Q: What chemical problem does this site on an NlpC/P60 family protein from an Actinomycetes bacterium pose?

A: It is built mostly of loops that mix aromatic rings with polar side chains and exposed backbone. A binder has to cover the greasy rings while offering hydrogen-bond partners to the polar groups it takes out of water.

Q: The target sequence is: MAGLPVVTEPLLAGALPAANGIGGRAVAIAAQYLGVPYRWGGASPLSGFDCSGLTMYVYGQLGVPLTHYTGAQLHEGTPVPPEALQPGDLVFFDAGAFGIPGHEGMYIGGGLFIQAPRTGDVVKISSLSRYARRYVGAVRPYA

The starting design, an 87-residue minibinder, is: SREEALRREFRSFFMNLYKVTEDERAFFQSLARGDEAEAERYAERLVAAGLLPEKGRNRVRAILADPEEKRIFLEALREFLREVAAQ

Folding the sequences together gives this model.
Amino acid sequence: MAGLPVVTEPLLAGALPAANGIGGRAVAIAAQYLGVPYRWGGASPLSGFDCSGLTMYVYGQLGVPLTHYTGAQLHEGTPVPPEALQPGDLVFFDAGAFGIPGHEGMYIGGGLFIQAPRTGDVVKISSLSRYARRYVGAVRPYA
Amino acid sequence: SREEALRREFRSFFMNLYKVTEDERAFFQSLARGDEAEAERYAERLVAAGLLPEKGRNRVRAILADPEEKRIFLEALREFLREVAAQ
């Protein structure tokens, strides 16, 4: 799992890594939705989010349009190698033979990412290193 | 097991693509009905629109050509569609 950032900051509400620009703004917005229930097909805080719905909703508020679909979002930005991850970058997981990543989230710095993970769960912060085996790539949607 | 891994992979494919537009839904519904000609027409539209990667269309074709994978795929697809209909 060489190259993926390790956790360097505590997982605390209100203790987000410092970040500027569109990526930092995306993280700040996404953090407002911590605890919102996961909903497959969901793209709003009222009805719930799935993984690509959360990222689309957040970046939509910043004028960066994304398609509600991981397969499209993987190509709706500039690829980012793991050593260059910055807050706001989209991280993708679960590559398959169909060429569509099964899951995604938003990197927030310090080896952490925010995600809407699965039915029965809520929007939460997770360690990227715990997902290292599933990792497939990242994109920066605003540059 | 191999069958369990295939079912997980197929379900992820359904969950991510089914929700995008009506063409993706029609694509999967055509497959579930066994209408491969109709499914192929929708697959062409999805590839042209950039919504289904070429390798994804090729994977579906390969699945449909392999009796064991086809059985697993269609069973998983029909189960998925029943779940969606029950929501």
């Amino acid at each position: 799992m060489a190259g993926l950032p390790v956790v360097t900051e505590p997982l605390l509400a209100g203790a987000l890594p410092a970040a500027n620009g569109i990526g930092g703004r995306a993280v700040a917005i996404a953090a407002q939705y911590l605890g919102v229930p996961y909903r497959w097909g969901g793209a709003s805080p009222l009805s719930g989010f799935d993984c690509s719905g959360l990222t689309m909703y957040v970046y939509g508020q910043l004028g960066v349009p994304l398609t509600h679909y991981t397969g499209a979002q993987l190509h709706e930005g500039t690829p980012v190698p793991p050593e260059a991850l910055q807050p706001g970058d989209l991280v993708f997981f679960d590559a398959g033979a169909f060429g569509i990543p099964g899951h995604e989230g938003m990197y927030i710095g310090g080896g952490l990412f925010i995600q809407a993970p699965r039915t029965g769960d809520v929007v939460k912060i997770s360690s990227l290193s715990r997902y290292a085996r599933r990792y497939v790539g990242a994109v920066r949607p605003y540059a | 097991s191999r069958e369990e891994a295939l079912r997980r992979e197929f379900r992820s494919f359904f969950m991510n693509l089914y929700k995008v537009t009506e063409d993706e839904r029609a694509f999967f519904q055509s497959l579930a009905r066994g209408d491969e000609a109709e499914a192929e027409r929708y697959a062409e539209r999805l590839v042209a629109a950039g919504l289904l990667p070429e390798k994804g269309r090729n994977r579906v074709r390969a699945i449909l050509a392999d009796p064991e994978e086809k059985r697993i795929f269609l069973e998983a697809l029909r189960e998925f569609l029943r779940e969606v209909a029950a929501q």

How do they meet?

A: All structures and outcomes here are computed predictions, untested by experiment. The binder's Phe10, Phe13, Arg59, Val60 and Ile63 surround the target's Phe98. Its Met15, Tyr18, Phe80 and Val84 gather around target Trp40, while its Leu17 and Val20 lie against target Tyr69. Among the polar links, binder Asn16 hydrogen-bonds to target Thr70 and Gly102, and binder Lys19 forms a salt bridge with target Asp50. Each trial makes replacements in the parent sequence, meaning the best binder so far.

Q: In which direction do Tyr18 to Trp and Lys55 to Leu push binding?

A: Downward, in the prediction. Trp18, in helix 1, still rests on target Trp40, and Leu55, in helix 4, settles against target Ala97 and Phe98, which the lysine only grazes. However, binder Asn16 loses its hydrogen bond to target Thr70, which may outweigh the added nonpolar contact.

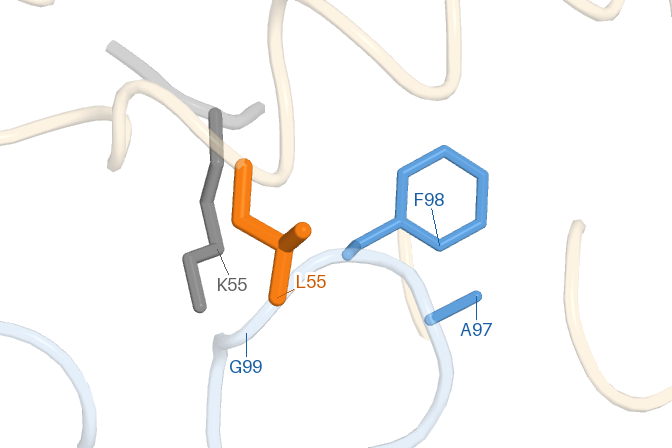
Binder Lys55 to Leu beside target Ala97, Phe98 and Gly99, with the old side chain gray, the new one orange and target residues blue. In every panel, a dashed line is a polar contact in that particular model; the text goes by what most predictions agree on, which may be fewer bonds.

Q: Should I expect Glu9 to Met and Gln87 to Phe to boost binding?

A: No, expect a steep decline. Met9, in helix 1, keeps contact with target Phe98 but lacks the glutamate's hydrogen bond to the backbone of target Ala97. At the binder's tail, Gln87 brushes target Trp40, whereas Phe87 finds no lasting partner. Binder Asn16 also lets go of target Thr70, so lost polar bonds are a plausible cause.

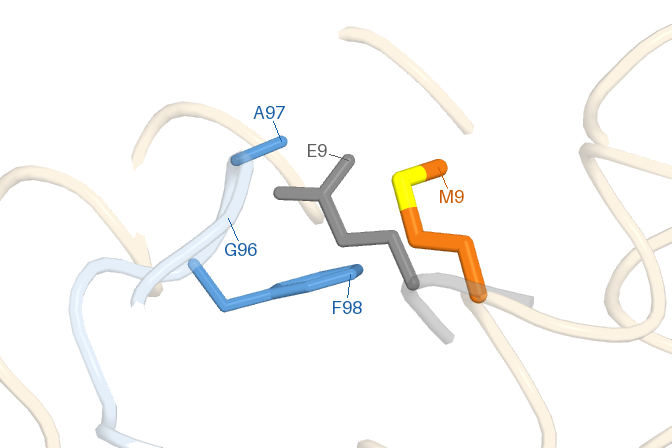
Binder Glu9 to Met beside target Gly96, Ala97 and Phe98.

Q: Are Leu51 to Glu and Lys55 to Asp likely to make the binder stickier?

A: No, it is predicted to be far less sticky. Loop residue 51 keeps its backbone hydrogen bond to target Tyr69, and Asp55 only skims target Ala97 and Phe98. The contacts explain little, though two new carboxylates may be costly beside this largely nonpolar surface.

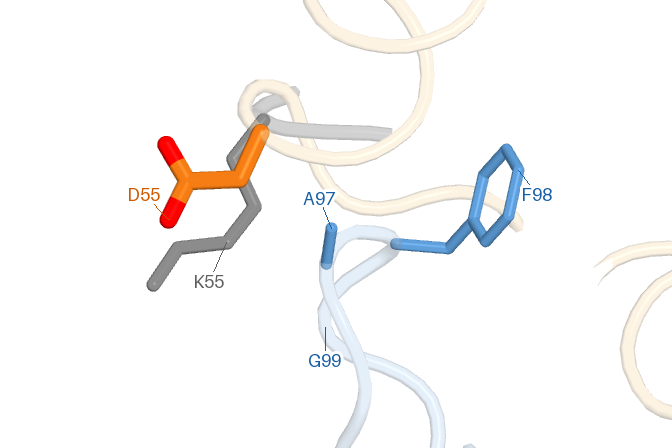
Binder Lys55 to Asp beside target Ala97, Phe98 and Gly99.

Q: Which way does Met15 to Glu push binding?

A: Nowhere; predicted binding stays about level, and the starting design remains the parent sequence. Either residue at this helix 1 position leans on target Trp40 and hydrogen-bonds to it through the binder's backbone, an interaction that needs no particular side chain.

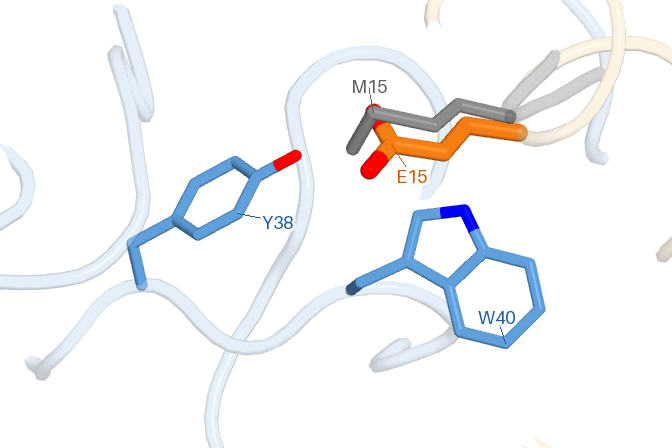
Binder Met15 to Glu beside target Tyr38 and Trp40.

Q: Should I expect a boost from Tyr18 to Asn and Arg59 to Tyr?

A: No, expect a large decline. In the parent sequence, Tyr18 covers target Trp40, and Arg59, in helix 4, lies along target Ala97 and Phe98. The variant cannot be placed reliably on the target, so its contacts are unknown. Disturbing both aromatic patches at once may be too much.

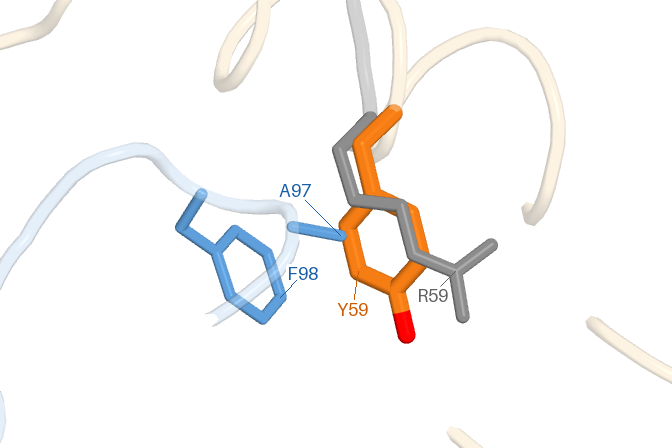
Binder Arg59 to Tyr, overlaid on the parent sequence's pose, beside target Ala97 and Phe98.

Q: Is the binder likely to be stickier with Tyr18 to Thr and Lys55 to Glu?

A: No, much less sticky, as modelled. The short threonine hardly reaches target Trp40, while Glu55 remains at the fringe of the interface. The binder also loses the hydrogen bonds from Met15 to target Trp40 and from Asn16 to target Thr70, and its Leu17 leaves target Tyr69, although its Leu51 gains contact there. This suggests that helix 1 sits less snugly.

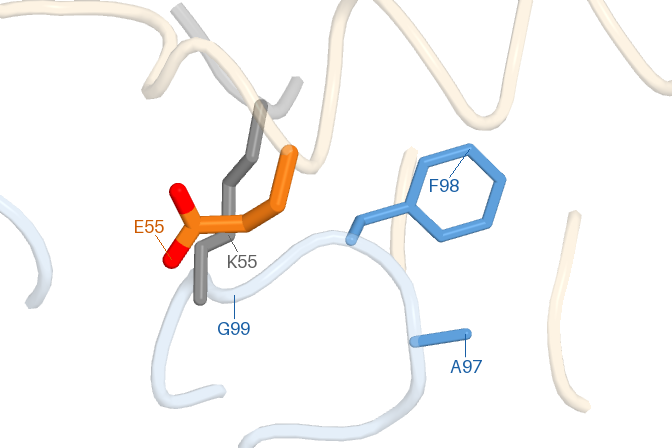
Binder Lys55 to Glu beside target Ala97, Phe98 and Gly99.

Q: In which direction do Asn16 to Gln and Ala76 to Glu move binding?

A: Upward, by prediction, and this becomes the parent sequence. Gln16, in helix 1, keeps the hydrogen bonds to target Thr70 and the backbone of target Gly102, still touches target Tyr69, and now reaches target Ile100. An extra methylene plausibly adds nonpolar contact while preserving the amide's bonds. Glu76, in helix 5, has no regular target partner, but the two replacements are not separated here.

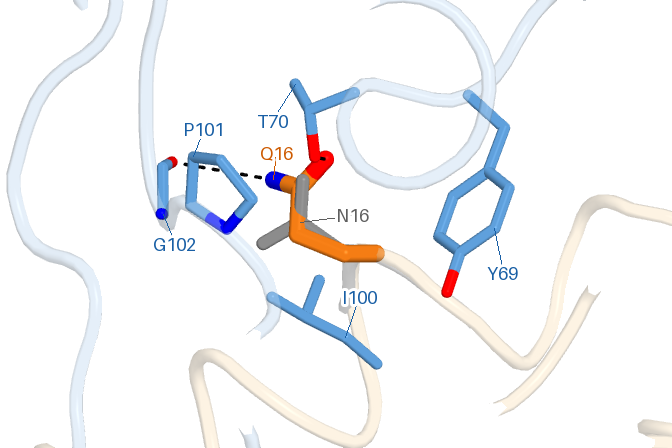
Binder Asn16 to Gln among target Tyr69, Thr70, Ile100 and Gly102.

Q: Should I expect Met15 to Glu to boost binding in this parent sequence?

A: No, expect essentially no change. Glutamate again reproduces methionine's contacts with target Trp40, and the replacement is not kept.

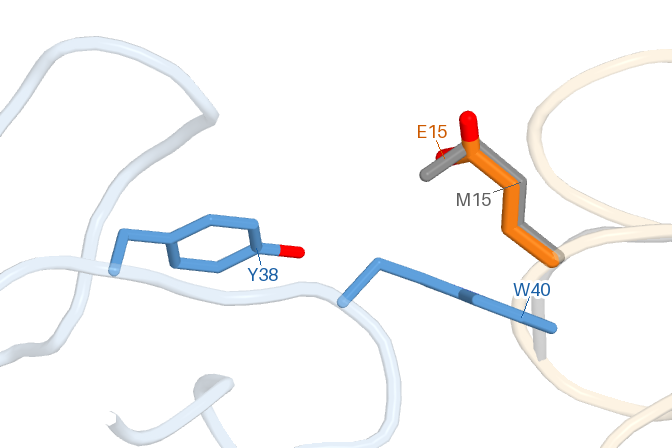
Binder Met15 to Glu near target Tyr38 and Trp40.

Q: Is Met15 to Glu together with Gln29 to Glu likely to make it stickier?

A: No, predicted binding is about the same, so neither is kept. The contacts of residue 15 with target Trp40 persist, and binder position 29, in helix 2, stays out of the interface as either amide or acid.

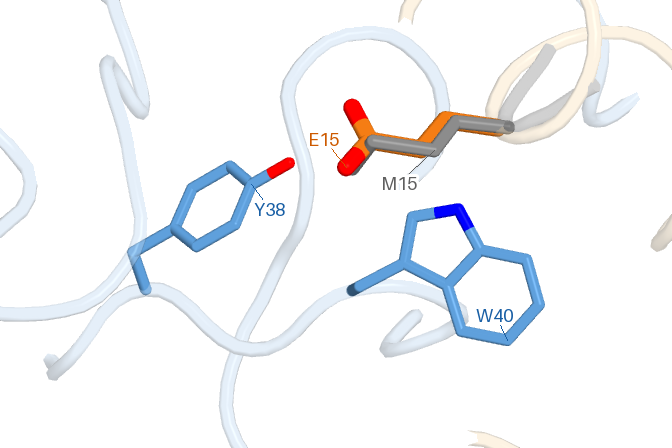
Binder Met15 to Glu, with target Tyr38 and Trp40.

Q: Where does Thr21 to Asn push binding?

A: Upward, in the prediction, and Asn21 joins the parent sequence. Neither residue makes lasting contact with the target from this loop after helix 1, but binder Leu51 now nestles against target Tyr69. Asparagine accommodates turn shapes that branched threonine disfavors, so the benefit may come through the binder's own conformation.

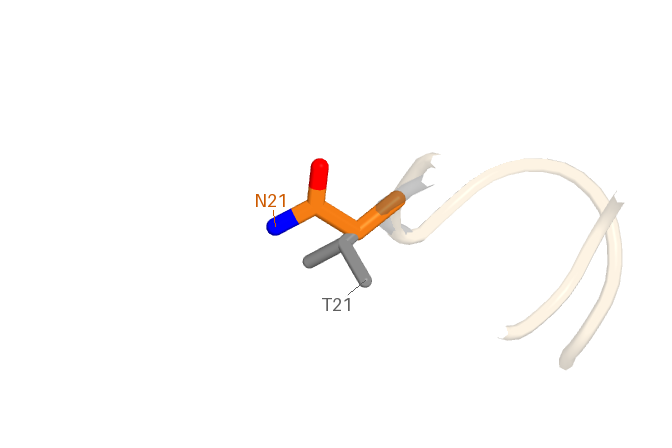
Binder Thr21 to Asn, with no target residue near enough to draw.

Q: Should I expect Ser12 to Asn with Met15 to Glu to improve binding?

A: No, expect a decline. Asn12, in helix 1, presses on target Gly102, which serine scarcely meets, while Glu15 keeps the usual contacts with target Trp40. Since Glu15 is neutral in earlier trials, suspicion falls on Asn12, perhaps for burying an amide without a partner.

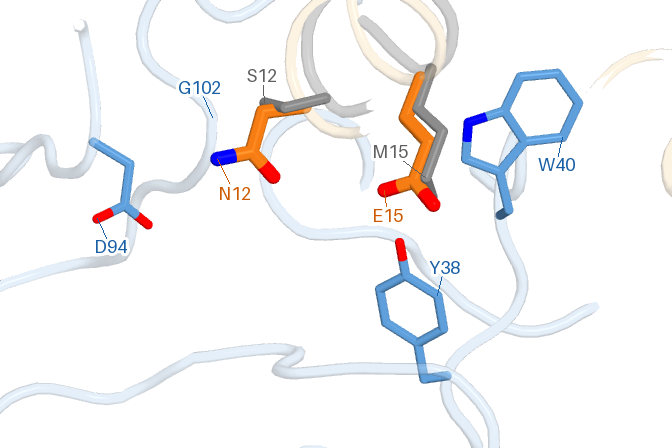
Binder Ser12 to Asn and Met15 to Glu, with target Tyr38, Trp40, Asp94 and Gly102.

Q: Are Phe10 to Tyr and Gln16 to Asn likely to make the binder stickier?

A: No, the prediction is less sticky. Tyr10, in helix 1, still meets target Phe98. Asn16 touches target Gly102 but gives up both hydrogen bonds and the contacts with target Tyr69 and Ile100, and binder Lys55 comes away from target Gly99. That fits a need for glutamine's reach, although the new hydroxyl on Tyr10 could also contribute.

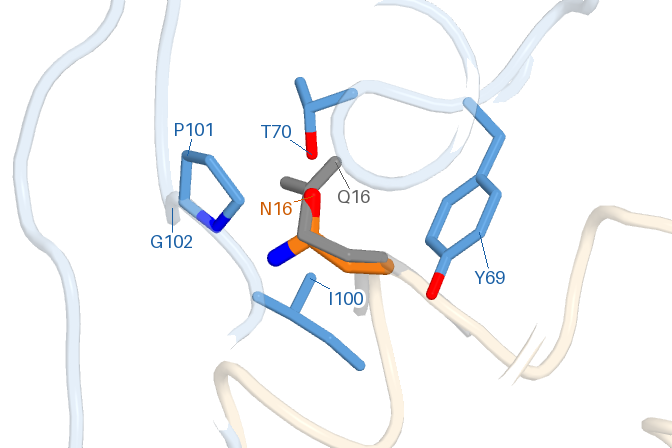
Binder Gln16 to Asn among target Tyr69, Thr70, Ile100 and Gly102.

Q: In which direction do Ser12 to Asn and Ala26 to Arg push binding?

A: Downward, as computed. Asn12 again moves up against target Gly102, while binder position 26, in helix 2, has no settled target contact before or after. Two setbacks sharing Asn12 suggest that the smaller serine fits better, though neither isolates it.

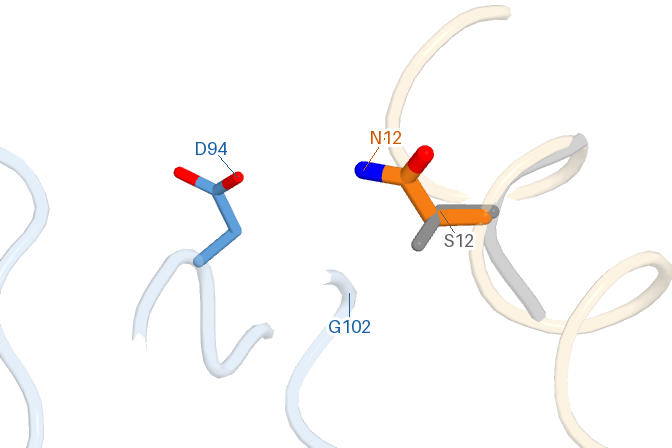
Binder Ser12 to Asn beside target Asp94 and Gly102.

Q: Should I expect Glu75 to Arg to boost binding?

A: No, expect little change, and the parent sequence stands. Neither side chain engages the target from this spot in helix 5, which probably explains why reversing the charge is tolerated.

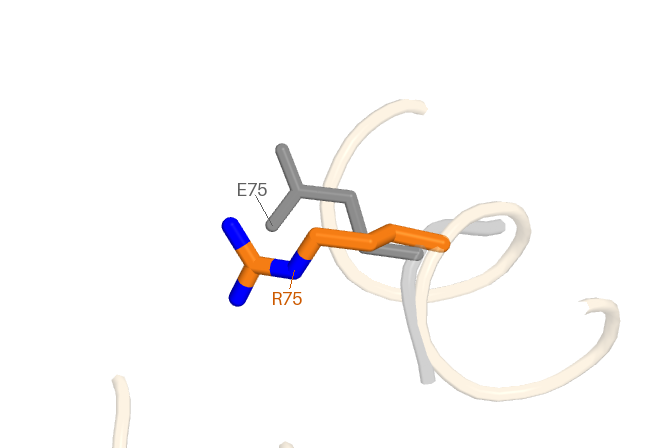
Binder Glu75 to Arg, with no target residue close enough to show.

Q: Are Pro53 to Phe and Lys55 to Phe likely to add stickiness?

A: No, the binder is predicted to be far less sticky. In the parent sequence, loop residue Pro53 fits against target Gly99 and Ile100, and Lys55 against target Ala97 and Gly99. The variant has no trustworthy bound arrangement. Two bulky rings may crowd this target loop, or losing proline's rigidity may loosen the binder's own.

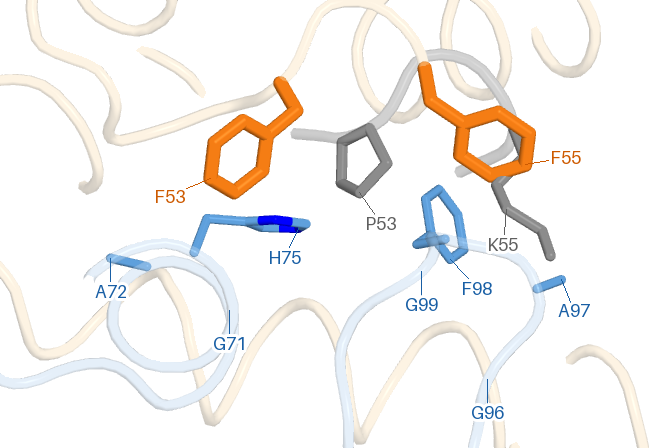
Binder Pro53 to Phe and Lys55 to Phe, with target residues including His75, Ala97, Phe98 and Gly99.

Q: Which way do Val20 to Met and Gln87 to Val move binding?

A: Sharply downward, by prediction. Met20, in helix 1, keeps valine's contact with target Tyr69 and extends to target Thr67, while the binder's tail loses its glancing touch on target Trp40. These small changes do not account for so large a drop.

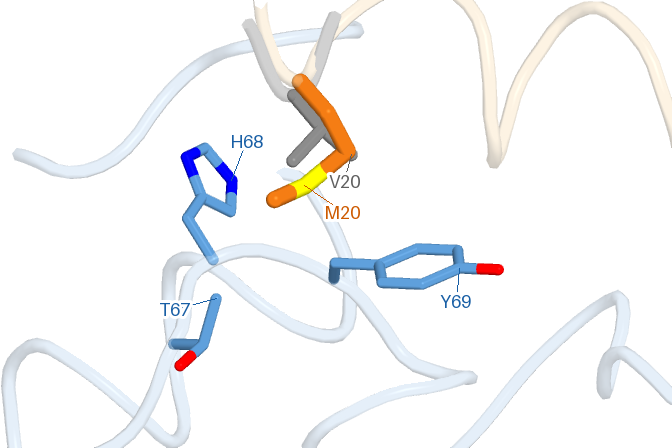
Binder Val20 to Met beside target Thr67, His68 and Tyr69.

Q: Should I expect a boost from Arg57 to Gln?

A: No, expect a large decline. Arg57, in helix 4, has no persistent contact with the target, yet the variant's placement becomes uncertain. Interface contacts offer no explanation; the arginine may help hold the binder's own fold together.

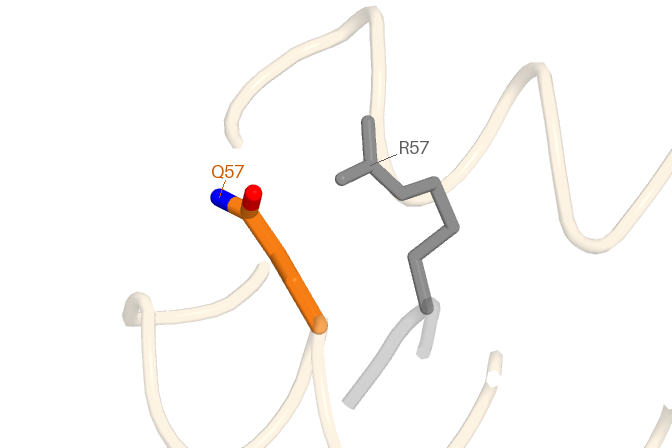
Binder Arg57 to Gln, overlaid on the parent sequence's pose, with no target residue near enough to draw.

Q: Are Met15 to Glu and Glu24 to Ser likely to make the binder stickier?

A: Yes, it is predicted to be stickier, and both are kept. Glu15 retains the contacts with target Trp40, binder position 24 in helix 2 stays off the target, and binder Lys19 loses a hydrogen bond to target Ser52, so the contacts do not explain the gain. Glu15's earlier neutrality points to Ser24 or to the pairing, which moves a negative charge without adding one.

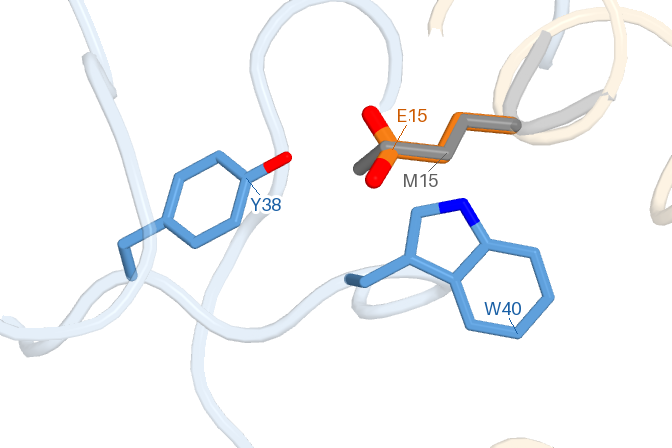
Binder Met15 to Glu next to target Tyr38 and Trp40.

Q: Which design comes out best overall?

A: The one carrying Met15 to Glu, Asn16 to Gln, Thr21 to Asn, Glu24 to Ser and Ala76 to Glu. It is predicted to be far better than the start, with a confidently modelled interface. Its sequence is: SREEALRREFRSFFEQLYKVNEDSRAFFQSLARGDEAEAERYAERLVAAGLLPEKGRNRVRAILADPEEKRIFLEELREFLREVAAQ

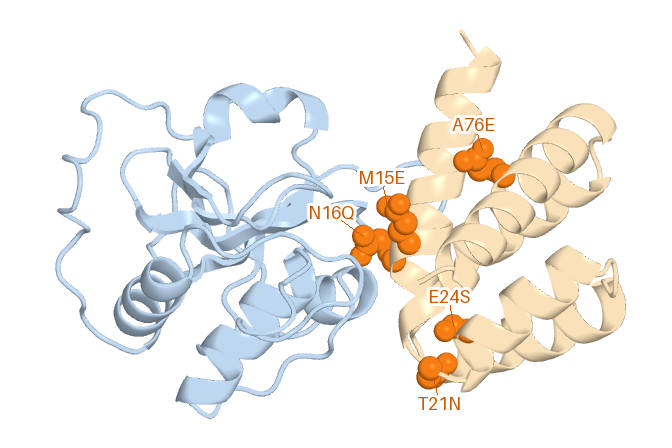
The whole final complex, with the target pale blue, the binder pale orange and the side chains that differ from the start as orange spheres.

Q: So what does this target want from a binder?

A: The predictions favor nonpolar cover for its aromatic rings. The binder's Phe10, Phe13, Arg59, Val60 and Ile63 enclose target Phe98; its Tyr18, Phe80 and Val84 cover target Trp40; and its Leu17, Val20 and Leu51 meet target Tyr69. They also favor well-placed polar groups: a glutamine at binder position 16 to span target Thr70 and Gly102, a positive Lys19 opposite target Asp50, and Glu9 bonded to the backbone of target Ala97. Binder positions 15, 51 and 56 hydrogen-bond through their own backbone, and position 15 accepts either Met or Glu. Away from the interface, the binder fares better with Asn21 and with Arg57 left in place.

The predictions disfavor variants that swap out the binder's Tyr18, enlarge its Ser12 or Val20, put acids at its positions 51 and 55, or put bulky rings at 53 and 55. Those warnings all come from paired replacements, so each is tentative for any single position. Added contact alone is a poor guide here: the favored designs keep the rings covered and the hydrogen bonds from binder positions 9 and 16 intact.